The target was a DUF7339 family protein from Lactococcus lactis.

Target sequence: MTPTEFWMKLEIELANDNMTVAHFLRDIKSKGVTTNIWPYRASKDYPPVSLLKIVDKYFTEDEIYEICKLADRTDHENFALTLHPSKECIDRQRMRRRIKRNIN

Starting nanobody, numbered sequentially along the chain: QVQLQESGGGLVQAGGSLRLSCAASGRTDNIYMMAWFRQTPGKEREFVAAINLETGFTLYADSVKGRLTISRGNAKNTVSLQMNVLKPDDTAVYYCAALADEDGIPQWYWGQGTQVTVSS

In silico complex, binder last:
């Protein structure tokens, strides 16, 4: 998921919820996101990690992981490790058969 | 403001096709995304498809992937929704929507809707 795709999906999800920009800004502020996020959208930049921690209503964990990996920034990489530690382990190992843990 | 006019709705049998169109008028120079939503009575409005007018990137709801296609029309700030292999569950009022950059703040504009009815 690219930054453009993230902002596009977020804006669509807010419209789907009938949530105004003002409502959304108040909601994320109550959850600790005090940064004005719209300059990031206008520049099509990677969203801040503080926002990514609280948008799980609108995005899957895999989507959030993907955008963190593409950002290639320290804060985003650290957050990505908290989401998918087993994927990072698998990327460094040659044994693909161990991906199916706890299914068989 | 921005005004949106949908067209192309109607009655079609299951398995059939329709093409919806939407044209934006008024102050359209700051529109950067156009989308289709739909709503059945007694249910919440749901997203169908969107296109970023700057990049051409498209997004689809999972329920319509592979059957519905959003594209830019020939005229500026016009989009179409090609609807194929229609099912009775696709029966809804289809709304065109446009997202404009109003001094750095996103602002949605909505059409009045067009009825699509898919009979079994």

All structures and binding outcomes were predicted from modeled interfaces, not measured.

## Variant 1

For the binder carrying p.Phe57Tyr/p.Asp103Gly/p.Gly104Tyr, predicted association with the target was favored over the starting design. In CDR2, Tyr57 kept the phenylalanine's packing against target Glu5 and Met8. In CDR3, position 103 made no stable contact either way, but Tyr104 rested on target Trp38, Pro39 and Ala42, where glycine had only grazed Trp38. That added surface may have helped, although no mutation was tested alone. This variant became the parent.

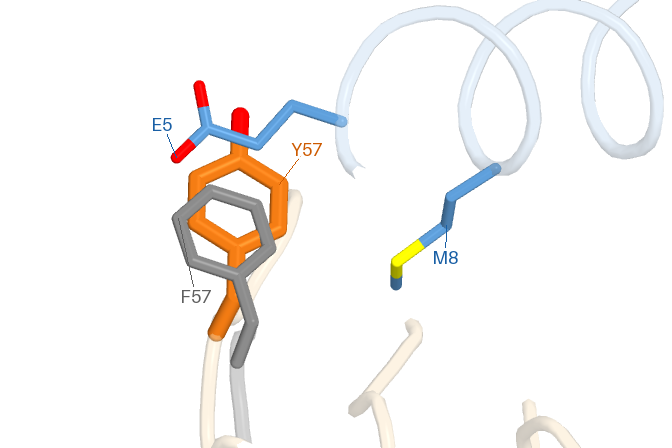
The p.Phe57Tyr site beside target Glu5 and Met8, with the old side chain gray, the new one orange and target residues blue. Throughout, dashed lines are the polar contacts of just the one model drawn; only those that persist from model to model count as bonds in the text.

## Variant 2

Set against the parent, p.Tyr32Leu/p.Ile51Asp/p.Leu59Phe was predicted to be far inferior in binding. In CDR1, Tyr32 had hydrogen-bonded to the target backbone at Thr4 and Met8, whereas leucine merely brushed target Arg41. Phe59 lost leucine's contact with target Lys9, and binder Asp101 lost both its salt bridges. Asp51 made no lasting contact and may have placed a charge unfavorably within the nanobody fold.

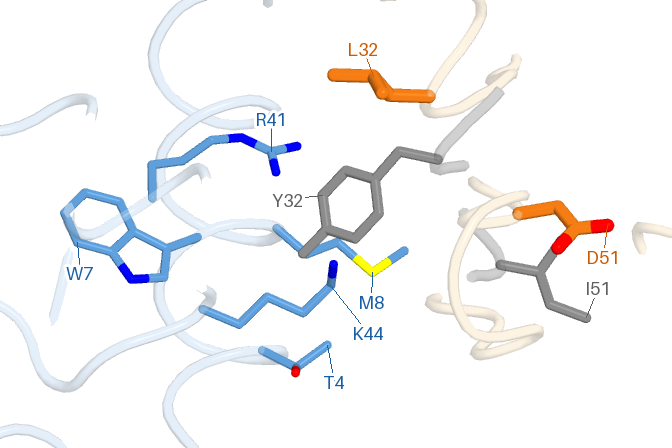
The p.Tyr32Leu/p.Ile51Asp sites with target Thr4, Trp7, Met8, Arg41 and Lys44.

## Variant 3

The p.Met33Ser/p.Tyr57His mutations were predicted to leave the binder much less able to bind. In the parent, Met33 of CDR1 lay against target Met8 and Ile12, and Tyr57 against Glu5 and Met8. Both replacements were smaller and more polar, plausibly a poor match for this largely nonpolar helical surface. No reliable complex emerged, so new contacts could not be assigned.

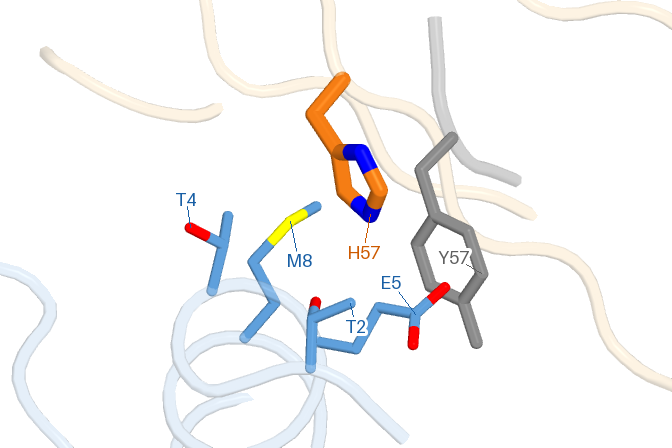
The p.Tyr57His site with target Thr2, Thr4, Glu5 and Met8.

## Variant 4

Built from the parent, p.Tyr57Asn/p.Asp101Tyr was the weaker predicted binder. Asn57 touched target Thr4 instead of covering Glu5 and Met8. In CDR3, Asp101 had formed salt bridges with target Arg41 and Lys44, while neutral tyrosine offered only a hydrogen bond to Arg41. Lost aromatic packing and lost charge pairing could each have contributed.

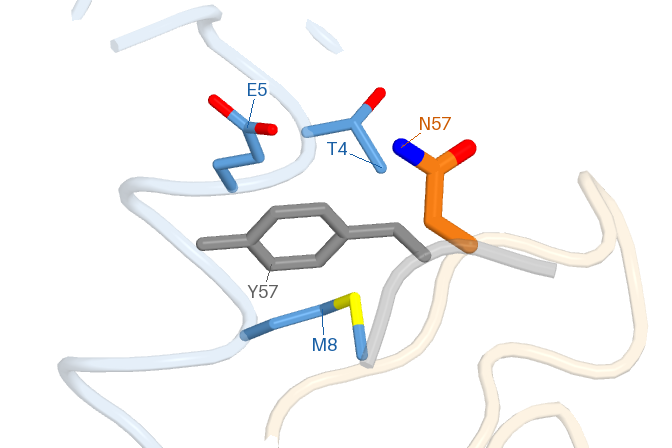
The p.Tyr57Asn site with target Thr4, Glu5 and Met8.

## Variant 5

With p.Ala50Tyr/p.Tyr57Arg/p.Pro106Asn, the binder ranked far below the parent in predicted binding. Its placement was too uncertain to read contacts from. In the parent, Ala50 of CDR2 sat against target Ile12, perhaps leaving no room for a ring. The variant also gave up Tyr57 and Pro106, a CDR3 residue that had nestled against target Glu11, Trp38 and Arg41.

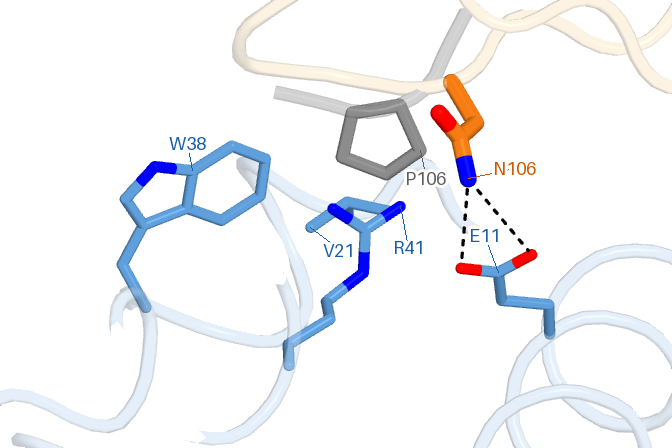
The p.Pro106Asn site with target Glu11, Val21, Trp38 and Arg41.

## Variant 6

For p.Tyr32Asp/p.Met33Phe, predicted affinity rose relative to the parent. Asp32 exchanged tyrosine's packing and backbone hydrogen bonds for a salt bridge with target Lys44. Phe33 retained methionine's contacts with target Met8 and Ile12 and added Glu11. An acid beside a basic patch and a broad ring on the helix both seemed well matched, though their effects were not separated. This variant became the parent.

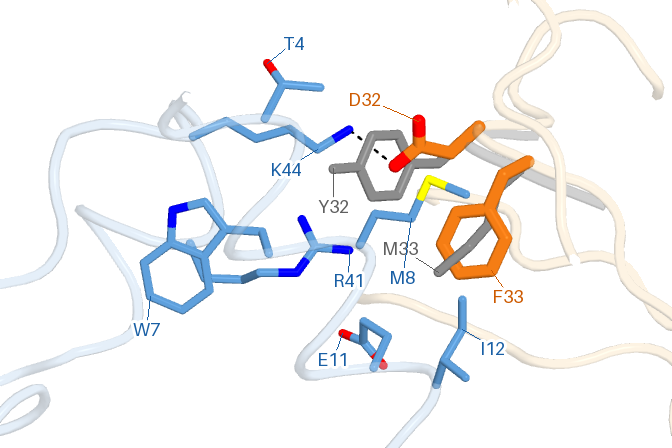
The p.Tyr32Asp/p.Met33Phe sites with target Met8, Glu11, Ile12, Arg41 and Lys44.

## Variant 7

For the binder carrying p.Phe33Ser/p.Ile51Val/p.Leu99Ile/p.Pro106Lys, modeled association was disfavored relative to the parent. Ser33 reached only target Met8, and Ile99 in CDR3 lost leucine's packing on target Glu11. Lys106 gave up target Trp38 and brought a positive charge close to target Lys44, probably a repulsive arrangement. Binder Asp101 also lost its salt bridge to target Arg41, while position 51 remained peripheral.

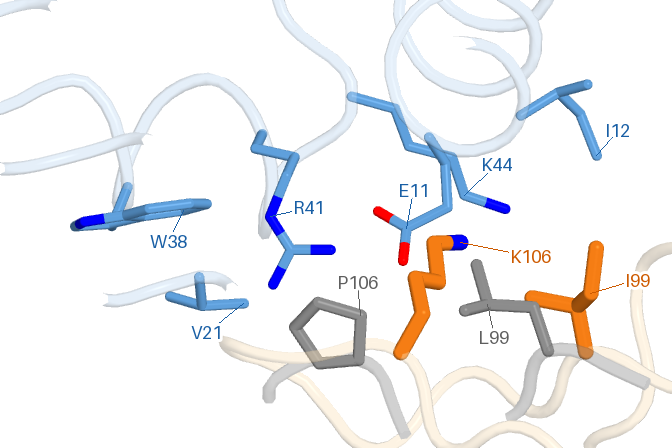
The p.Leu99Ile/p.Pro106Lys sites with target Glu11, Ile12, Trp38, Arg41 and Lys44.

## Variant 8

Compared with the parent, p.Phe33Asp/p.Tyr57Lys/p.Asp101Tyr/p.Pro106Lys showed far inferior predicted binding. The nanobody shifted on the target. Asp33 hydrogen-bonded to target Asn16, Lys57 moved to Ala15 and Asn18, and Lys106 paired with Glu13. These new polar contacts apparently did not make up for the aromatic packing on target Met8, the Asp101 salt bridges, or the hold of framework Phe47 on target Asn16, all of which disappeared.

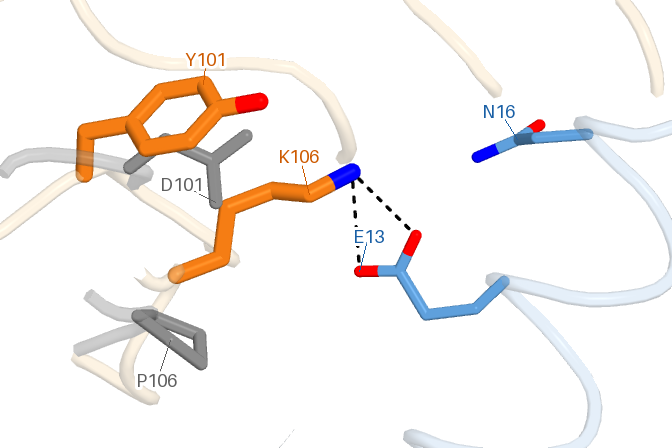
The p.Asp101Tyr/p.Pro106Lys sites with target Glu13 and Asn16, with the parent laid onto the new pose.

## Variant 9

The p.Phe33Ile/p.Tyr57His/p.Asp101Trp/p.Tyr104Met variant was expected to be much less able to bind than the parent. Ile33 kept only target Met8, His57 kept only Glu5, and Met104 lost tyrosine's contact with Ala42. Trp101 lay against target Trp38 and Arg41 but could not form aspartate's salt bridges. The reduced reach of Ile33 suggested that shape mattered there as well as hydrophobicity.

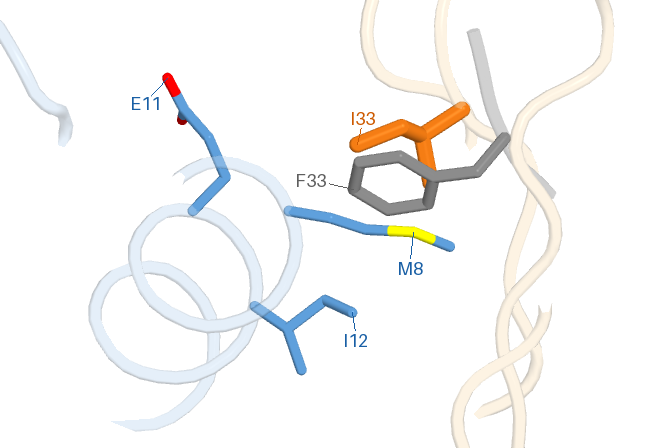
The p.Phe33Ile site with target Met8, Glu11 and Ile12.

## Variant 10

Derived from the parent, p.Asn52Leu/p.Leu99Val/p.Ile105Gly/p.Gln107Tyr was the stronger predicted binder. In CDR2, Asn52 had only skimmed target Thr4 and Met8, whereas leucine packed against both and against Glu5, plausibly burying more of the helix. Val99 loosened contact with target Glu11, and Gly105 and Tyr107 made little or no contact. Binder Asp32 switched from target Lys44 to Arg41, and binder Glu54 replaced Asp101 as a partner for Lys44. This variant became the parent.

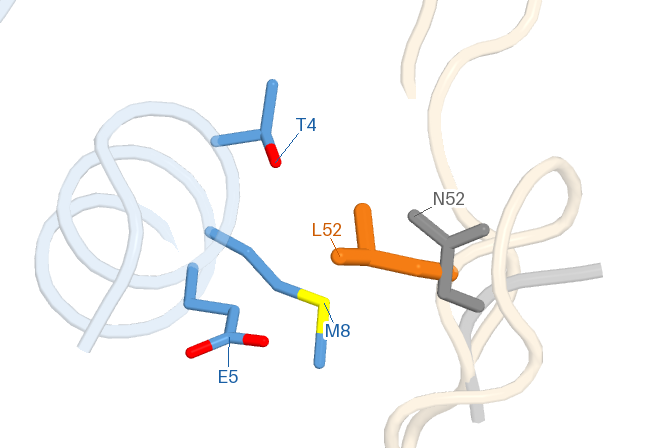
The p.Asn52Leu site with target Thr4, Glu5 and Met8.

## Variant 11

With p.Phe33Asn/p.Trp108Tyr, the binder was predicted to rank far below the parent. Asn33 retained only target Met8 of phenylalanine's three partners. In CDR3, Trp108 had spanned target Glu11, Ile12 and Ala15; tyrosine gained a hydrogen bond to the Glu11 backbone but no longer reached Ile12. Both mutations thus withdrew from the same hydrophobic residue, a likely cost.

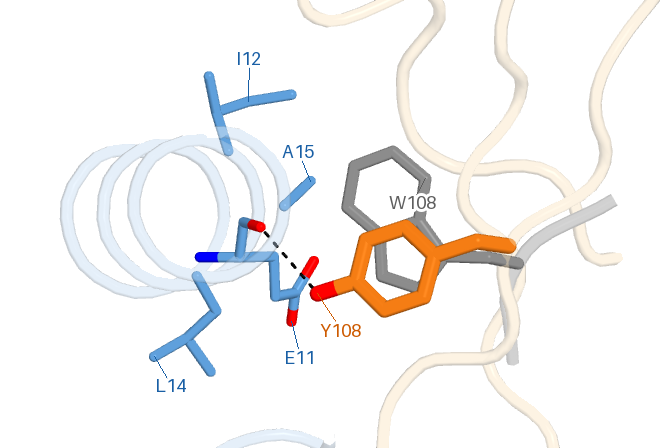
The p.Trp108Tyr site with target Glu11, Ile12, Leu14 and Ala15.

## Variant 12

For p.Ala50Phe/p.Tyr57Lys, computed affinity fell sharply relative to the parent. The model gave no trustworthy binding orientation. As in variant 5, a ring replaced the alanine facing target Ile12, and a flexible cation replaced the tyrosine on target Glu5 and Met8. Crowding, lost packing or both may have been responsible.

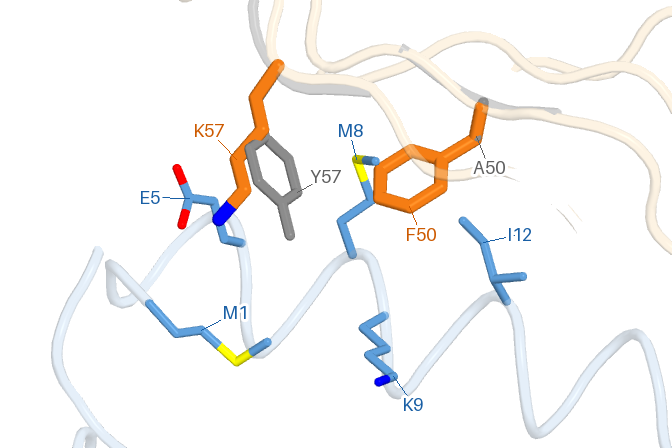
The p.Ala50Phe/p.Tyr57Lys sites with target Glu5, Met8, Lys9 and Ile12, with the variant laid onto the parent's pose.

## Variant 13

For the binder carrying p.Phe33Met/p.Tyr57Phe/p.Val99Leu, predicted association was less favorable than for the parent. All three mutations restored starting residues. Phe57 added target Thr4 and Leu99 regained Glu11, but Met33 touched only Met8. Framework Glu44 and Phe47 also let go of target Asn18 and Asn16, respectively. The result fitted a preference for phenylalanine at position 33 without isolating it.

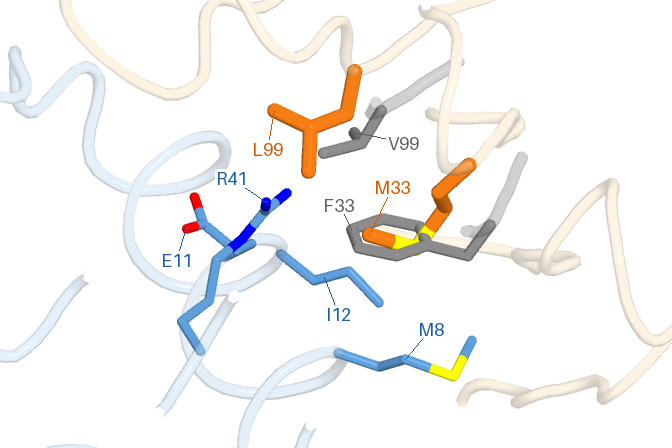
The p.Phe33Met/p.Val99Leu sites with target Met8, Glu11, Ile12 and Arg41.

## Variant 14

Set against the parent, p.Leu52Asn/p.Tyr57Arg/p.Leu59Phe was far inferior in modeled binding. Asn52 kept only target Met8, and Phe59 traded Lys9 for Glu5 and Ile12. Arg57 formed a salt bridge with target Glu5 but left Met8, and binder Asp101 lost its pairing with target Arg41. A probably exposed ion pair seemed a poor substitute for close packing on the helix.

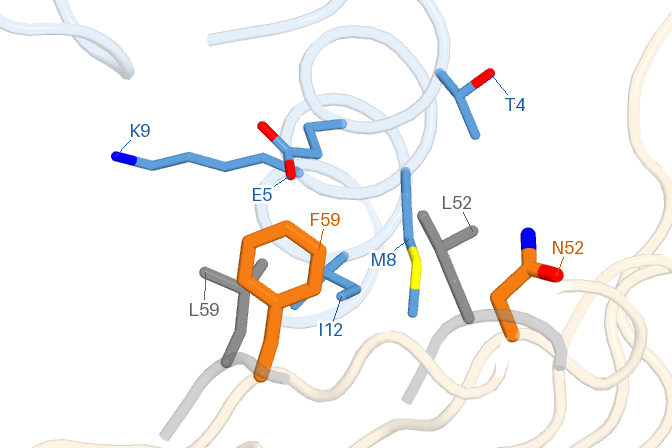
The p.Leu52Asn/p.Leu59Phe sites with target Thr4, Glu5, Met8, Lys9 and Ile12.

## Variant 15

The p.Asp32Glu/p.Ala50Ile/p.Asp101Tyr/p.Pro106Tyr mutations were expected to leave the binder far less able to bind. No dependable complex was obtained, so the cause remained unresolved. Of the two aspartates paired with target Arg41, one was lengthened and the other neutralized. Bulkier residues also replaced Ala50 and Pro106, possibly crowding target Ile12 and Trp38.

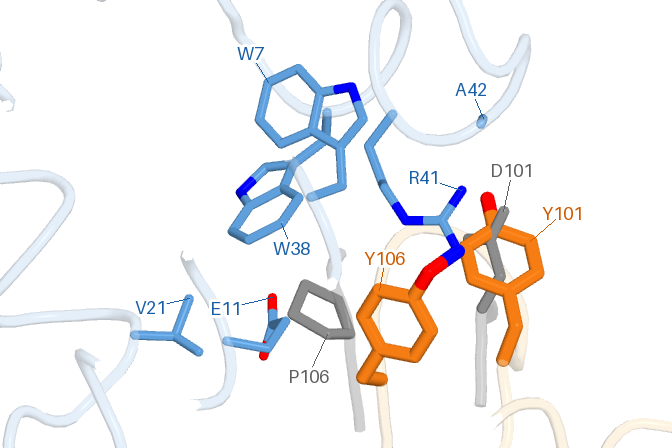
The p.Asp101Tyr/p.Pro106Tyr sites with target Trp7, Glu11, Trp38 and Arg41.

## Variant 16

Built from the parent, p.Leu52Asn/p.Thr55Ser/p.Gly105Ile was predicted to be the weaker binder. Asn52 again lost target Thr4 and Glu5, and binder Asp32 replaced Glu54 in pairing with target Lys44. Position 55 in CDR2 stayed off the interface, while Ile105 gained packing on target Trp38. A decline despite that gain pointed toward the loss of Leu52, though not conclusively.

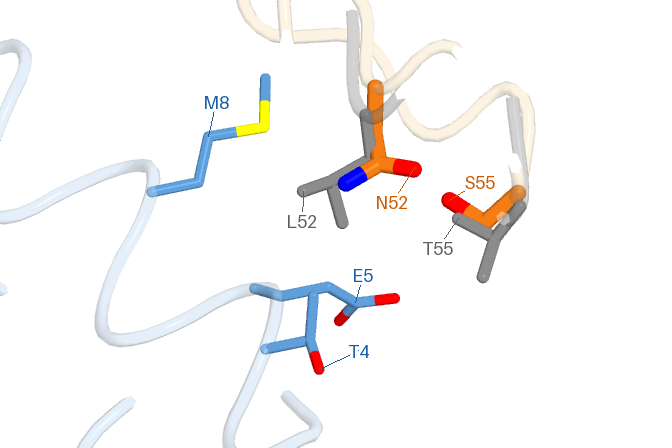
The p.Leu52Asn/p.Thr55Ser sites with target Thr4, Glu5 and Met8.

## Final design and target preferences

Variant 10, which carried forward the mutations of variants 1 and 6, was the best overall. It was predicted to bind far better than the starting nanobody, with a confidently modeled interface.

Final sequence: QVQLQESGGGLVQAGGSLRLSCAASGRTDNIDFMAWFRQTPGKEREFVAAILLETGYTLYADSVKGRLTISRGNAKNTVSLQMNVLKPDDTAVYYCAAVADEGYGPYWYWGQGTQVTVSS

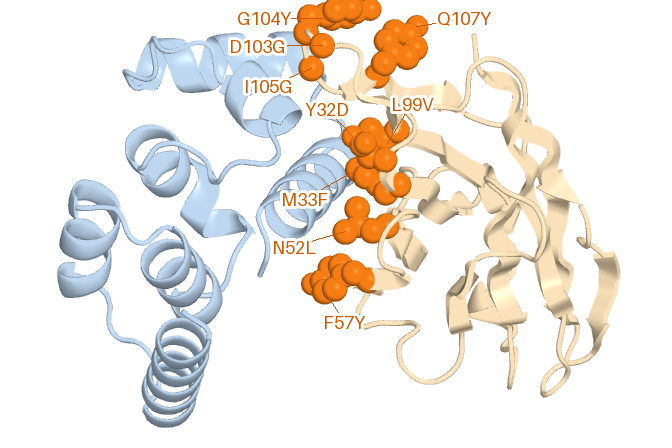
The final complex, with the target pale blue, the binder pale orange and side chains differing from the start as orange spheres.

Because mutations were always combined, preferences at single positions remained inferences. The predictions favored broad hydrophobic coverage of the target helix from Thr4 to Asn16, especially Met8 and Ile12. On the binder, this meant phenylalanine at 33, leucine at 52 and 59, tyrosine at 57, tryptophan at 108 and a small alanine at 50. Framework Phe37, Glu44 and Phe47 extended the interface to target Ala15, Asn18 and Asn16, respectively.

Near target Arg41 and Lys44, the predictions favored acidic partners, supplied by binder Asp32, Glu54 and Asp101. Compact Pro106 fitted against target Glu11, Trp38 and Arg41, while Tyr104 hydrogen-bonded to Trp38 through a backbone contact.

The predictions disfavored variants with bulk at binder position 50, smaller or polar residues at 33, histidine, asparagine or a cation at 57, an aromatic in place of Asp101, or replacement of Pro106. New polar contacts generally did not compensate for lost packing on the target helix.